User: What chemical problem does this site on UPF0102 protein ES1_20400, from Eubacteriales, pose for a nanobody?

Target: MQANNERAVKGKLGEDFTADYLVKNGYDIITRNYRKPCGEIDIVASKGDILVFVEVKTRRYRSLVSGVEAVGYKKKGRIIATADCFLAEYGEEKQIRYDIAEVTVSTGDAVRVIDFRYFKDAFDTTGYETQF

Starting nanobody: ELQLVESGGGLVQAGGSLTVSCAASGRFDVILAMGWSRQAPGKERELVAGITYGGSAKYADTVKGRFTISRDNAKNTLYLQMNSLKPEDTAMYYCAAKTLYSPSSAKVYWGQGTQVTVSG

Co-folded model of the target and the binder:
Amino acid sequence: MQANNERAVKGKLGEDFTADYLVKNGYDIITRNYRKPCGEIDIVASKGDILVFVEVKTRRYRSLVSGVEAVGYKKKGRIIATADCFLAEYGEEKQIRYDIAEVTVSTGDAVRVIDFRYFKDAFDTTGYETQF
Amino acid sequence: ELQLVESGGGLVQAGGSLTVSCAASGRFDVILAMGWSRQAPGKERELVAGITYGGSAKYADTVKGRFTISRDNAKNTLYLQMNSLKPEDTAMYYCAAKTLYSPSSAKVYWGQGTQVTVSG
């Protein structure tokens, strides 16, 4: 029970921090926690002609490993599939970008963000096209 | 490994309709793209239609308006509805699927094919 609540609070803190960062950098937040059977997108945002799908990785201090390293190819596939579902519903043509936000939080009861790293264009859909 | 099995081919009169299906089974995570290609005797294989996980479809010019590709992600099944069939649509129809194989590559899997023959 406490571990699940702590994980939920930490995840929400990381996502809220990332959403605020995006707004401060001129992005419009379209939706958060977009879920499909194949996966989930933490934040969908737009700026001009770019539509961005953001994965938020929240880690405690002792796990200072790059967020880019932590997103394996299976997770990439699920993010791309979920983004495909969003795009079918969205209906507008935009340039697509996949970003990763790495949020490091403090230990203890009063959890707060102590480090934030944002990786634009962290991966793409090379090899996923419908050409056979 | 991912396995693809086509079904639904057969003989049909010109102007008729036919649906071919492709069932995906075996070990895989997410099939990101699926499609149909065809090969007539003495000709090279050509793409007929492709579809993304989310349902965005593309068609060869020779079949636009007549063929409809769709997929059921819950059943991992791909469909091709073929209407207004012509003798030149006669070919072996192959199902294809693309999934991630490694962090930097995708792998394409092919089925055995199902024969569609249009007479008249």

Reply: The binder has to match two kinds of surface at once. The target's helices set small residues, Gly77 and Ala81, among aromatic Tyr73 and charged Lys74, Arg78 and Asp84. Its tail, Gly127 to Phe132, offers backbone groups for hydrogen bonding and rings to cover. Residues are numbered sequentially along each chain, with no antibody scheme. All structures and binding outcomes here are computed, not measured.

User: What does the first step, L100P in the binder's CDR3, do?

Reply: Predicted binding is about the same. Leu100 rests against the target's Tyr73 and Tyr128, and proline keeps both contacts, so a compact nonpolar ring seems an adequate substitute. The parent, meaning the best design so far, remains the starting sequence.

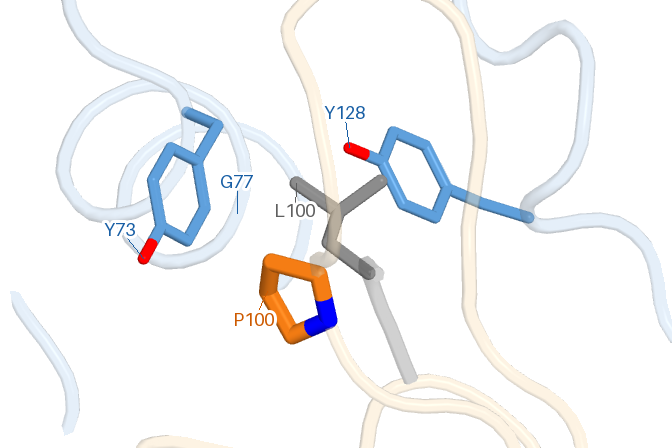
L100P, with the old side chain gray, the new one orange, and target residues Tyr73, Gly77 and Tyr128 blue. Each close-up shows one of several predicted models, with close polar atoms joined by dashes; a bond that most other predictions lack is treated as absent in the text.

User: What about G54E/P103S, in CDR2 and CDR3?

Reply: Predicted binding is much weaker, and no reliable complex emerges. In the parent, Gly54 grazes the target's Asp84, Cys85 and Ala88, while Pro103 brushes its Tyr73. Glutamate could crowd the helix and repel Asp84, and serine could loosen CDR3, but the effects cannot be separated.

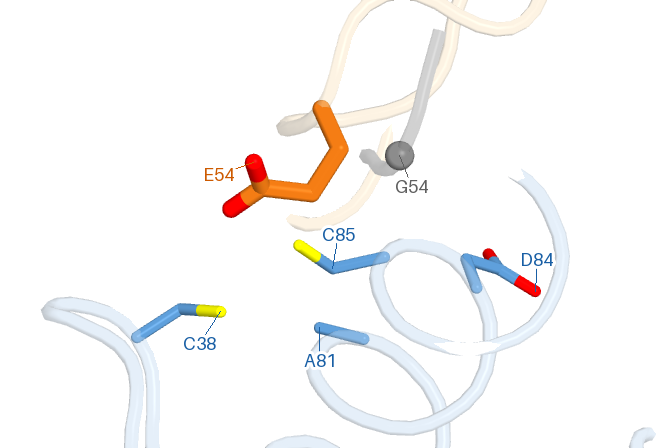
G54E beside target residues Cys38, Ala81, Asp84 and Cys85.

User: And D29G/L32P, both in CDR1?

Reply: This pair makes predicted binding far weaker, leaving the binder's placement uncertain. Asp29 forms a salt bridge with the target's Arg78, and Leu32 covers its Gly77, Ala81 and Tyr128. The mutations remove the charge, shrink the nonpolar cover and may reshape the loop; any of these could matter.

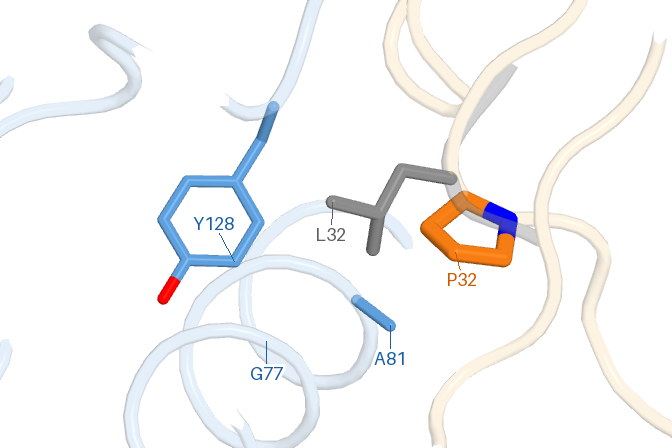
L32P beside target residues Gly77, Ala81 and Tyr128.

User: How does D29S/S102G fare?

Reply: Much weaker binding is predicted, with no dependable pose. Serine is polar but cannot replace Asp29's ionic pairing with target Arg78. The binder's Ser102 only skims target Tyr73, though glycine there might make CDR3 too flexible, so either mutation could be responsible.

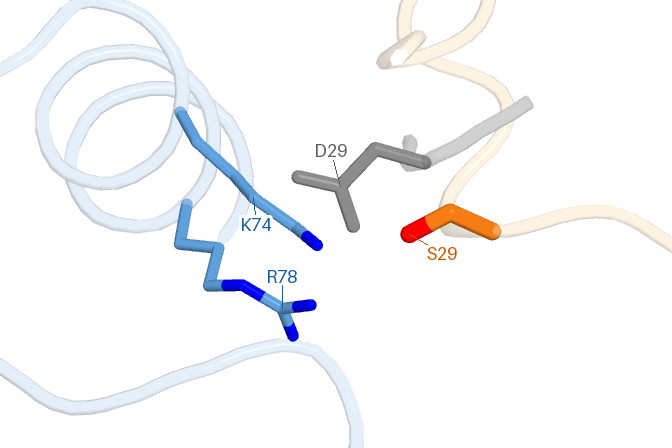
D29S with target residues Lys74 and Arg78.

User: What happens with I51D in CDR2?

Reply: Predicted binding weakens. Ile51 lightly touches the target's Thr130, whereas aspartate finds no lasting partner. The binder's Ala33 gains contact with target Phe132, and its Lys98 with Thr130, but Lys98 loses a hydrogen bond to the target's Gln131 backbone. A charge at this normally inward-facing position may disturb the support for CDR2.

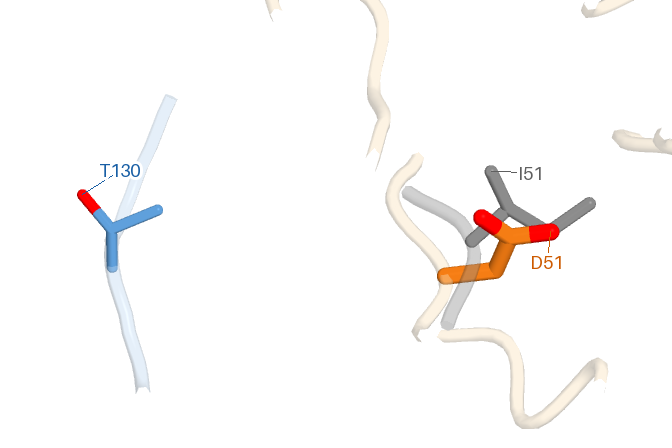
I51D near target residue Thr130.

User: What does G54W do on its own?

Reply: It leaves predicted binding far weaker, without a credible docked arrangement. Gly54 lies close to the target helix bearing Asp84, Cys85 and Ala88, where an indole probably has no room. Crowding would also fit the earlier result with glutamate.

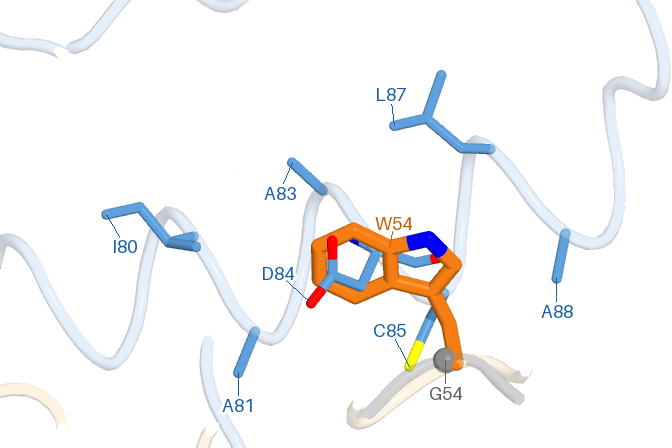
G54W laid onto the parent's pose, with target residues including Ala81, Asp84, Cys85 and Ala88.

User: And K98P in CDR3?

Reply: Predicted binding becomes much weaker, and the complex is too uncertain to read. Lys98 hydrogen-bonds to the backbone of the target's Glu129 and Gln131 and lies against its Phe132. Proline has neither lysine's reach nor any hydrogen-bond donor, so it probably gives up this hold on the tail.

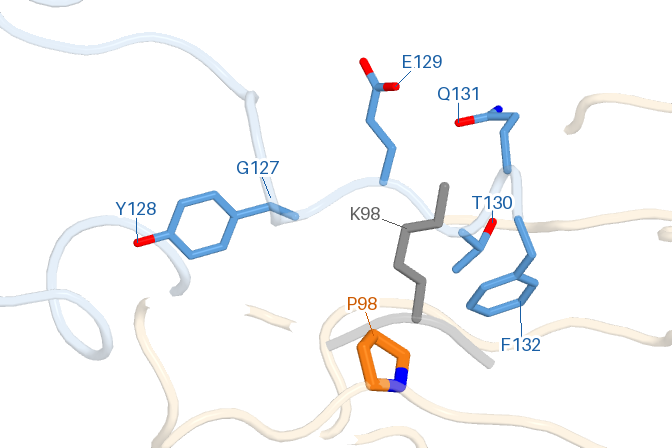
K98P alongside the target's tail, Gly127 to Phe132.

User: What comes of D29S/A106S?

Reply: Binding is predicted to be far weaker, with no settled pose. Asp29's charge, which pairs with target Arg78, is removed, and Ala106, which sits against target Gly127, gains a hydroxyl. Every step replacing Asp29 so far fares badly, suggesting that the salt bridge matters, although each carries a second mutation.

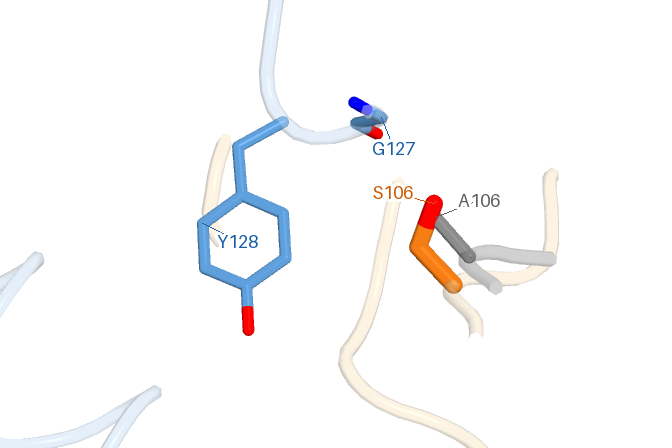
A106S laid onto the parent's pose, beside target residues Gly127 and Tyr128.

User: How about Y53L/S102F?

Reply: The prediction is much weaker binding, and no trustworthy geometry. Tyr53 spreads its ring over the target's Cys38, Ala81 and Cys85, a patch that leucine may cover poorly. Phenylalanine also adds bulk where Ser102 just reaches target Tyr73, so the cause remains unresolved.

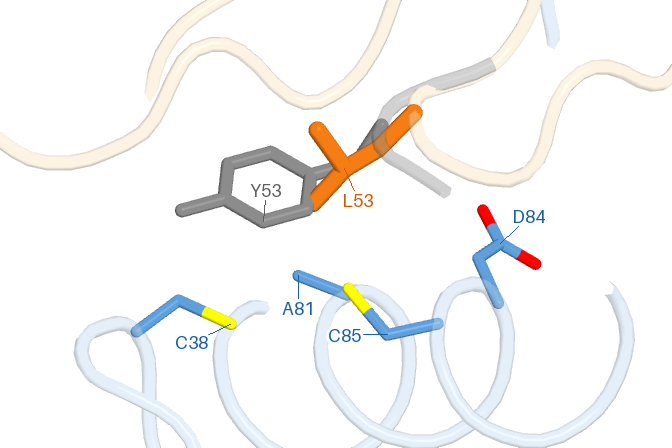
Y53L with target residues Cys38, Ala81, Asp84 and Cys85.

User: What does S104D in CDR3 do?

Reply: Predicted binding is stronger, and this design becomes the parent. Ser104 has no consistent target contact, while aspartate just brushes the target's Tyr73, and the binder's Leu100 gains packing against target Arg78. The negative charge may suit a helix carrying Lys74 and Arg78, but Asp104 forms no salt bridge, so the contacts explain the gain only partly.

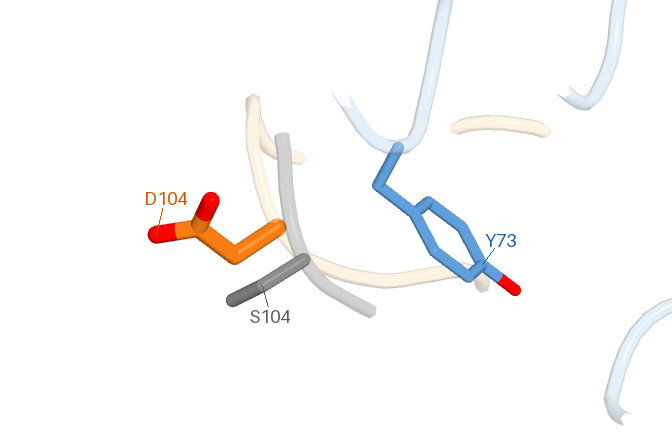
S104D near target Tyr73, with the earlier binder laid onto the new pose.

User: On that parent, what about L100Y?

Reply: Far weaker binding is predicted, and the binder has no reliable placement. In this parent, Leu100 nestles among the target's Tyr73, Lys74 and Arg78. Tyrosine's long, rigid side chain is probably too large for a position that accepts leucine or, earlier, proline.

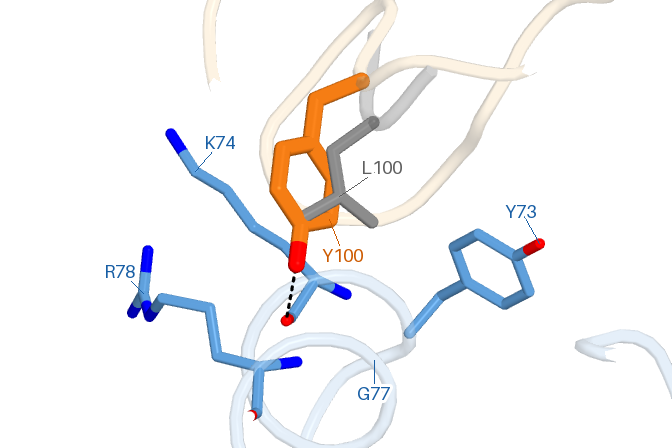
L100Y among target residues Tyr73, Lys74, Gly77 and Arg78.

User: And S105N, further along CDR3?

Reply: Predicted binding is weaker. Asparagine packs against the target's Tyr73, which serine only grazes, and the binder's Leu100 reaches target Gly77. However, Thr52 in CDR2 loses the hydrogen bond it makes to target Asp84 in the parent. A closer fit on one side may shift the binder at the other's expense.

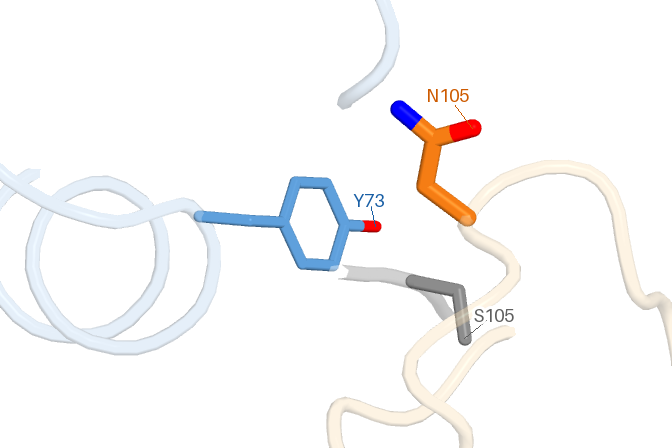
S105N next to target residue Tyr73.

User: What does S105F do at the same position?

Reply: It also weakens predicted binding. Phe105 lies against target Tyr73 and hydrogen-bonds to it through its own backbone, and Leu100 again meets target Gly77. Yet the binder loses Asp29's salt bridge to target Lys74, Lys98's bond to the target's Gln131 backbone, and Ala106's packing with Tyr73. Both larger replacements appear to buy local contact by disturbing the wider interface.

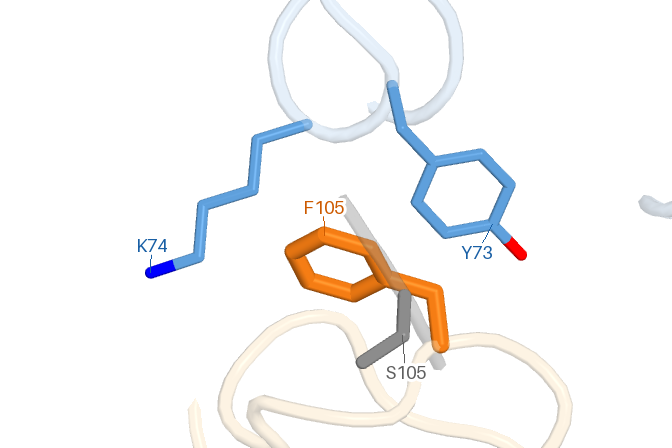
S105F with target residues Tyr73 and Lys74.

User: How does L100I compare with the parent?

Reply: Its predicted binding is weaker. Leucine touches the target's Tyr73, Lys74 and Arg78, but isoleucine retains only Lys74. The binder's Pro103 gains backbone hydrogen bonding with Tyr73 and Lys74, and its Val30 meets Arg78, apparently without compensating. Since the two side chains are isomers, branching next to the backbone is the likely difficulty.

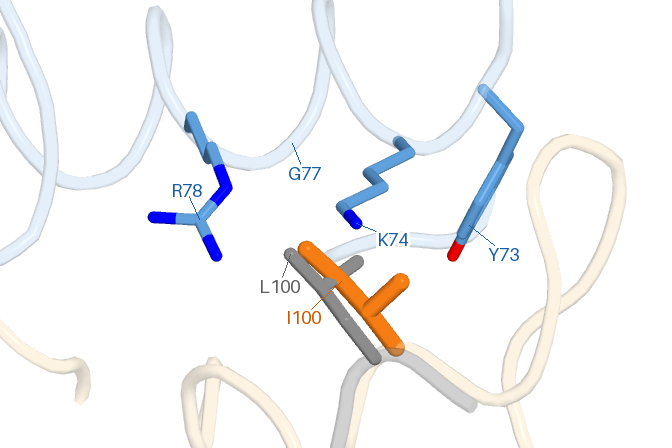
L100I among target residues Tyr73, Lys74, Gly77 and Arg78.

User: What about D104K?

Reply: Reversing the charge gives weaker predicted binding. Aspartate's light touch on target Tyr73 disappears, and lysine finds no steady partner. The binder's Leu100 and Pro103 gain packing with target Gly77 and Tyr73, but its Asp29, Val30 and Thr52 lose their respective links to target Lys74, Cys38 and Asp84. Aspartate outperforms both serine and lysine here, consistent with a longer-range attraction to the target's basic residues.

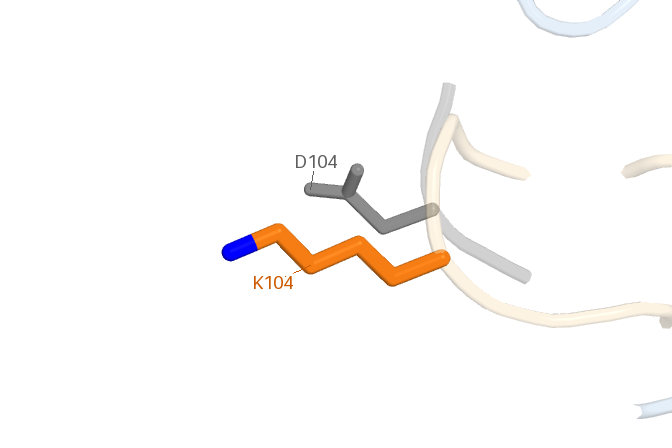
D104K, with the earlier binder laid onto the new pose and no target residue close enough to draw.

User: And A106P in CDR3?

Reply: Stronger binding is predicted, so A106P joins S104D in the parent. Alanine contacts the target's Tyr73, while proline spans Tyr73 and Tyr128, linking helix and tail. It may also stiffen the loop in a useful shape. The binder's Lys98 trades target Phe132 for Tyr128 and a hydrogen bond to the Gly127 backbone. Target Arg78 now meets the binder's Val30 instead of Leu100, and Asp29's bridge to target Lys74 is lost, so that bridge seems dispensable.

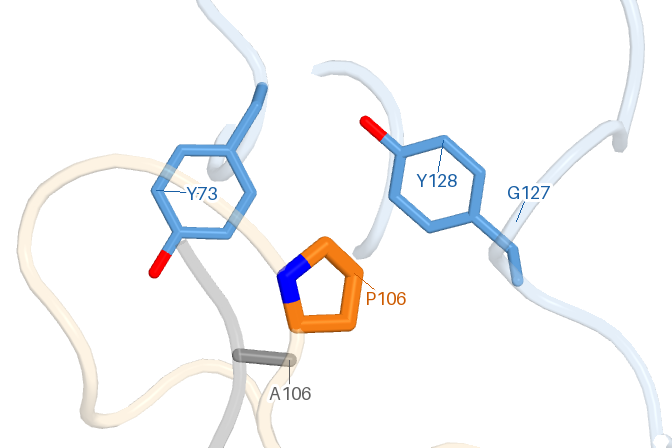
A106P with target residues Tyr73, Gly127 and Tyr128.

User: What does L100V do in this background?

Reply: Predicted binding comes out weaker. Leu100 packs against the target's Tyr73, Lys74 and Gly77, and its backbone hydrogen-bonds to Tyr73; valine simply touches Tyr73 and Tyr128. The binder's Ser102 and Ser105 also lose their backbone bonds to Tyr73, and Val30 leaves target Cys38. New packing by the binder's Leu32 on target Ala81, and by its Lys98 on Gly127 and Phe132, does not make up the difference. As with isoleucine, branching at the beta carbon may alter how CDR3 sits.

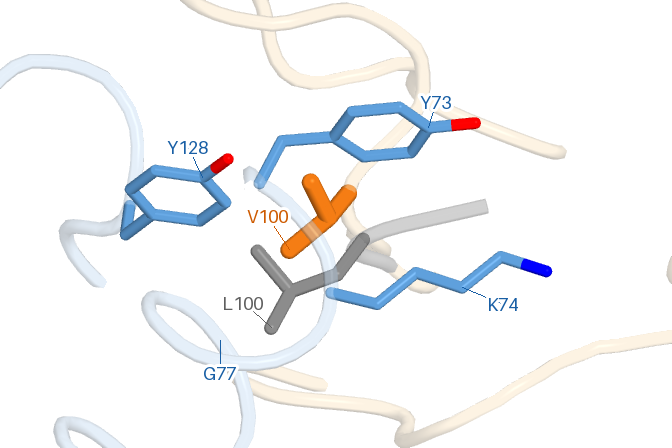
L100V, with the earlier binder laid onto the new pose, near target residues Tyr73, Lys74, Gly77 and Tyr128.

User: What happens with G50N/S56R in CDR2?

Reply: Predicted binding is stronger, and both mutations are kept. Gly50 hardly reaches the target's Thr130, whereas asparagine hydrogen-bonds to that residue's backbone and lies against target Phe132. Ser56 has no stable contact, but arginine forms a salt bridge with the target's Asp84 and stretches across its Leu87 and Ala88. The binder's Ala33 and Lys98 gain packing with Phe132, and its Thr52 with Thr130, although Lys98 gives up target Tyr128 and the backbone bonds to Gly127 and Gln131. Both new side chains look useful, but neither is tested alone.

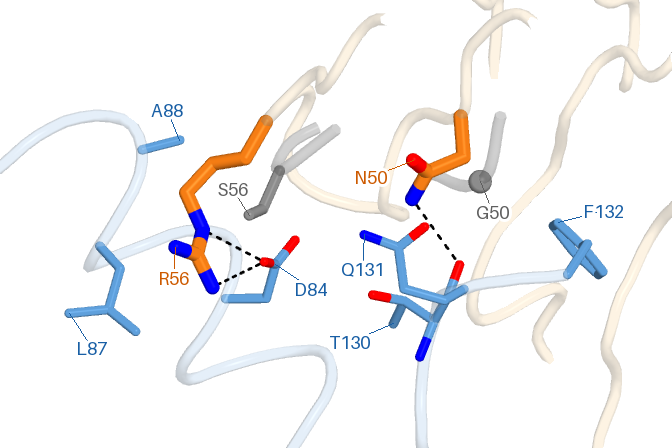
G50N/S56R with target residues Asp84, Leu87, Ala88, Thr130, Gln131 and Phe132.

User: Which design is best overall?

Reply: It is G50N/S56R/S104D/A106P, with a confidently modelled interface and much stronger predicted binding than the start.

Its sequence: ELQLVESGGGLVQAGGSLTVSCAASGRFDVILAMGWSRQAPGKERELVANITYGGRAKYADTVKGRFTISRDNAKNTLYLQMNSLKPEDTAMYYCAAKTLYSPDSPKVYWGQGTQVTVSG

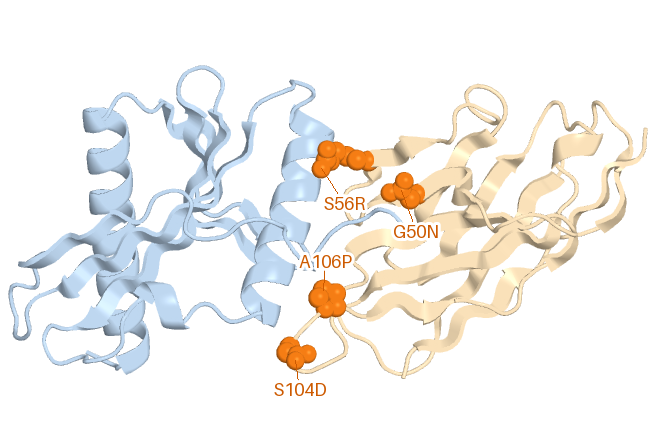
The whole final complex, with the target pale blue, the binder pale orange, and the side chains of G50N/S56R/S104D/A106P as orange spheres.

User: So what does this target want from a binder?

Reply: The predictions favor holding the helices and tail together. On the helices, that means complementary charges, with binder Asp29 facing target Arg78 and binder Arg56 facing target Asp84, which also accepts hydrogen bonds from the binder's Thr52 and Gly54 backbone. The binder's Leu32 and Tyr53 supply nonpolar cover around target Gly77, Ala81 and Cys85. The evidence for binder positions 29, 32, 50, 53 and 56 comes only from paired mutations.

At the tail, the favored design uses the hydrogen-bond donors Asn50 and Lys98 to reach the target's backbone, while its Ala33, Ala96, Val108 and Trp110 surround target Phe132. In CDR3, the predictions favor leucine at 100 and proline at 106 against the target's Tyr73 and Tyr128, with an acid at 104 and a small serine at 105.

They disfavor bulk at binder position 54, aspartate at 51, proline at 98, lysine at 104, and tyrosine or beta-branched residues at 100. They also argue against enlarging position 105, where extra packing comes with the loss of polar contacts elsewhere.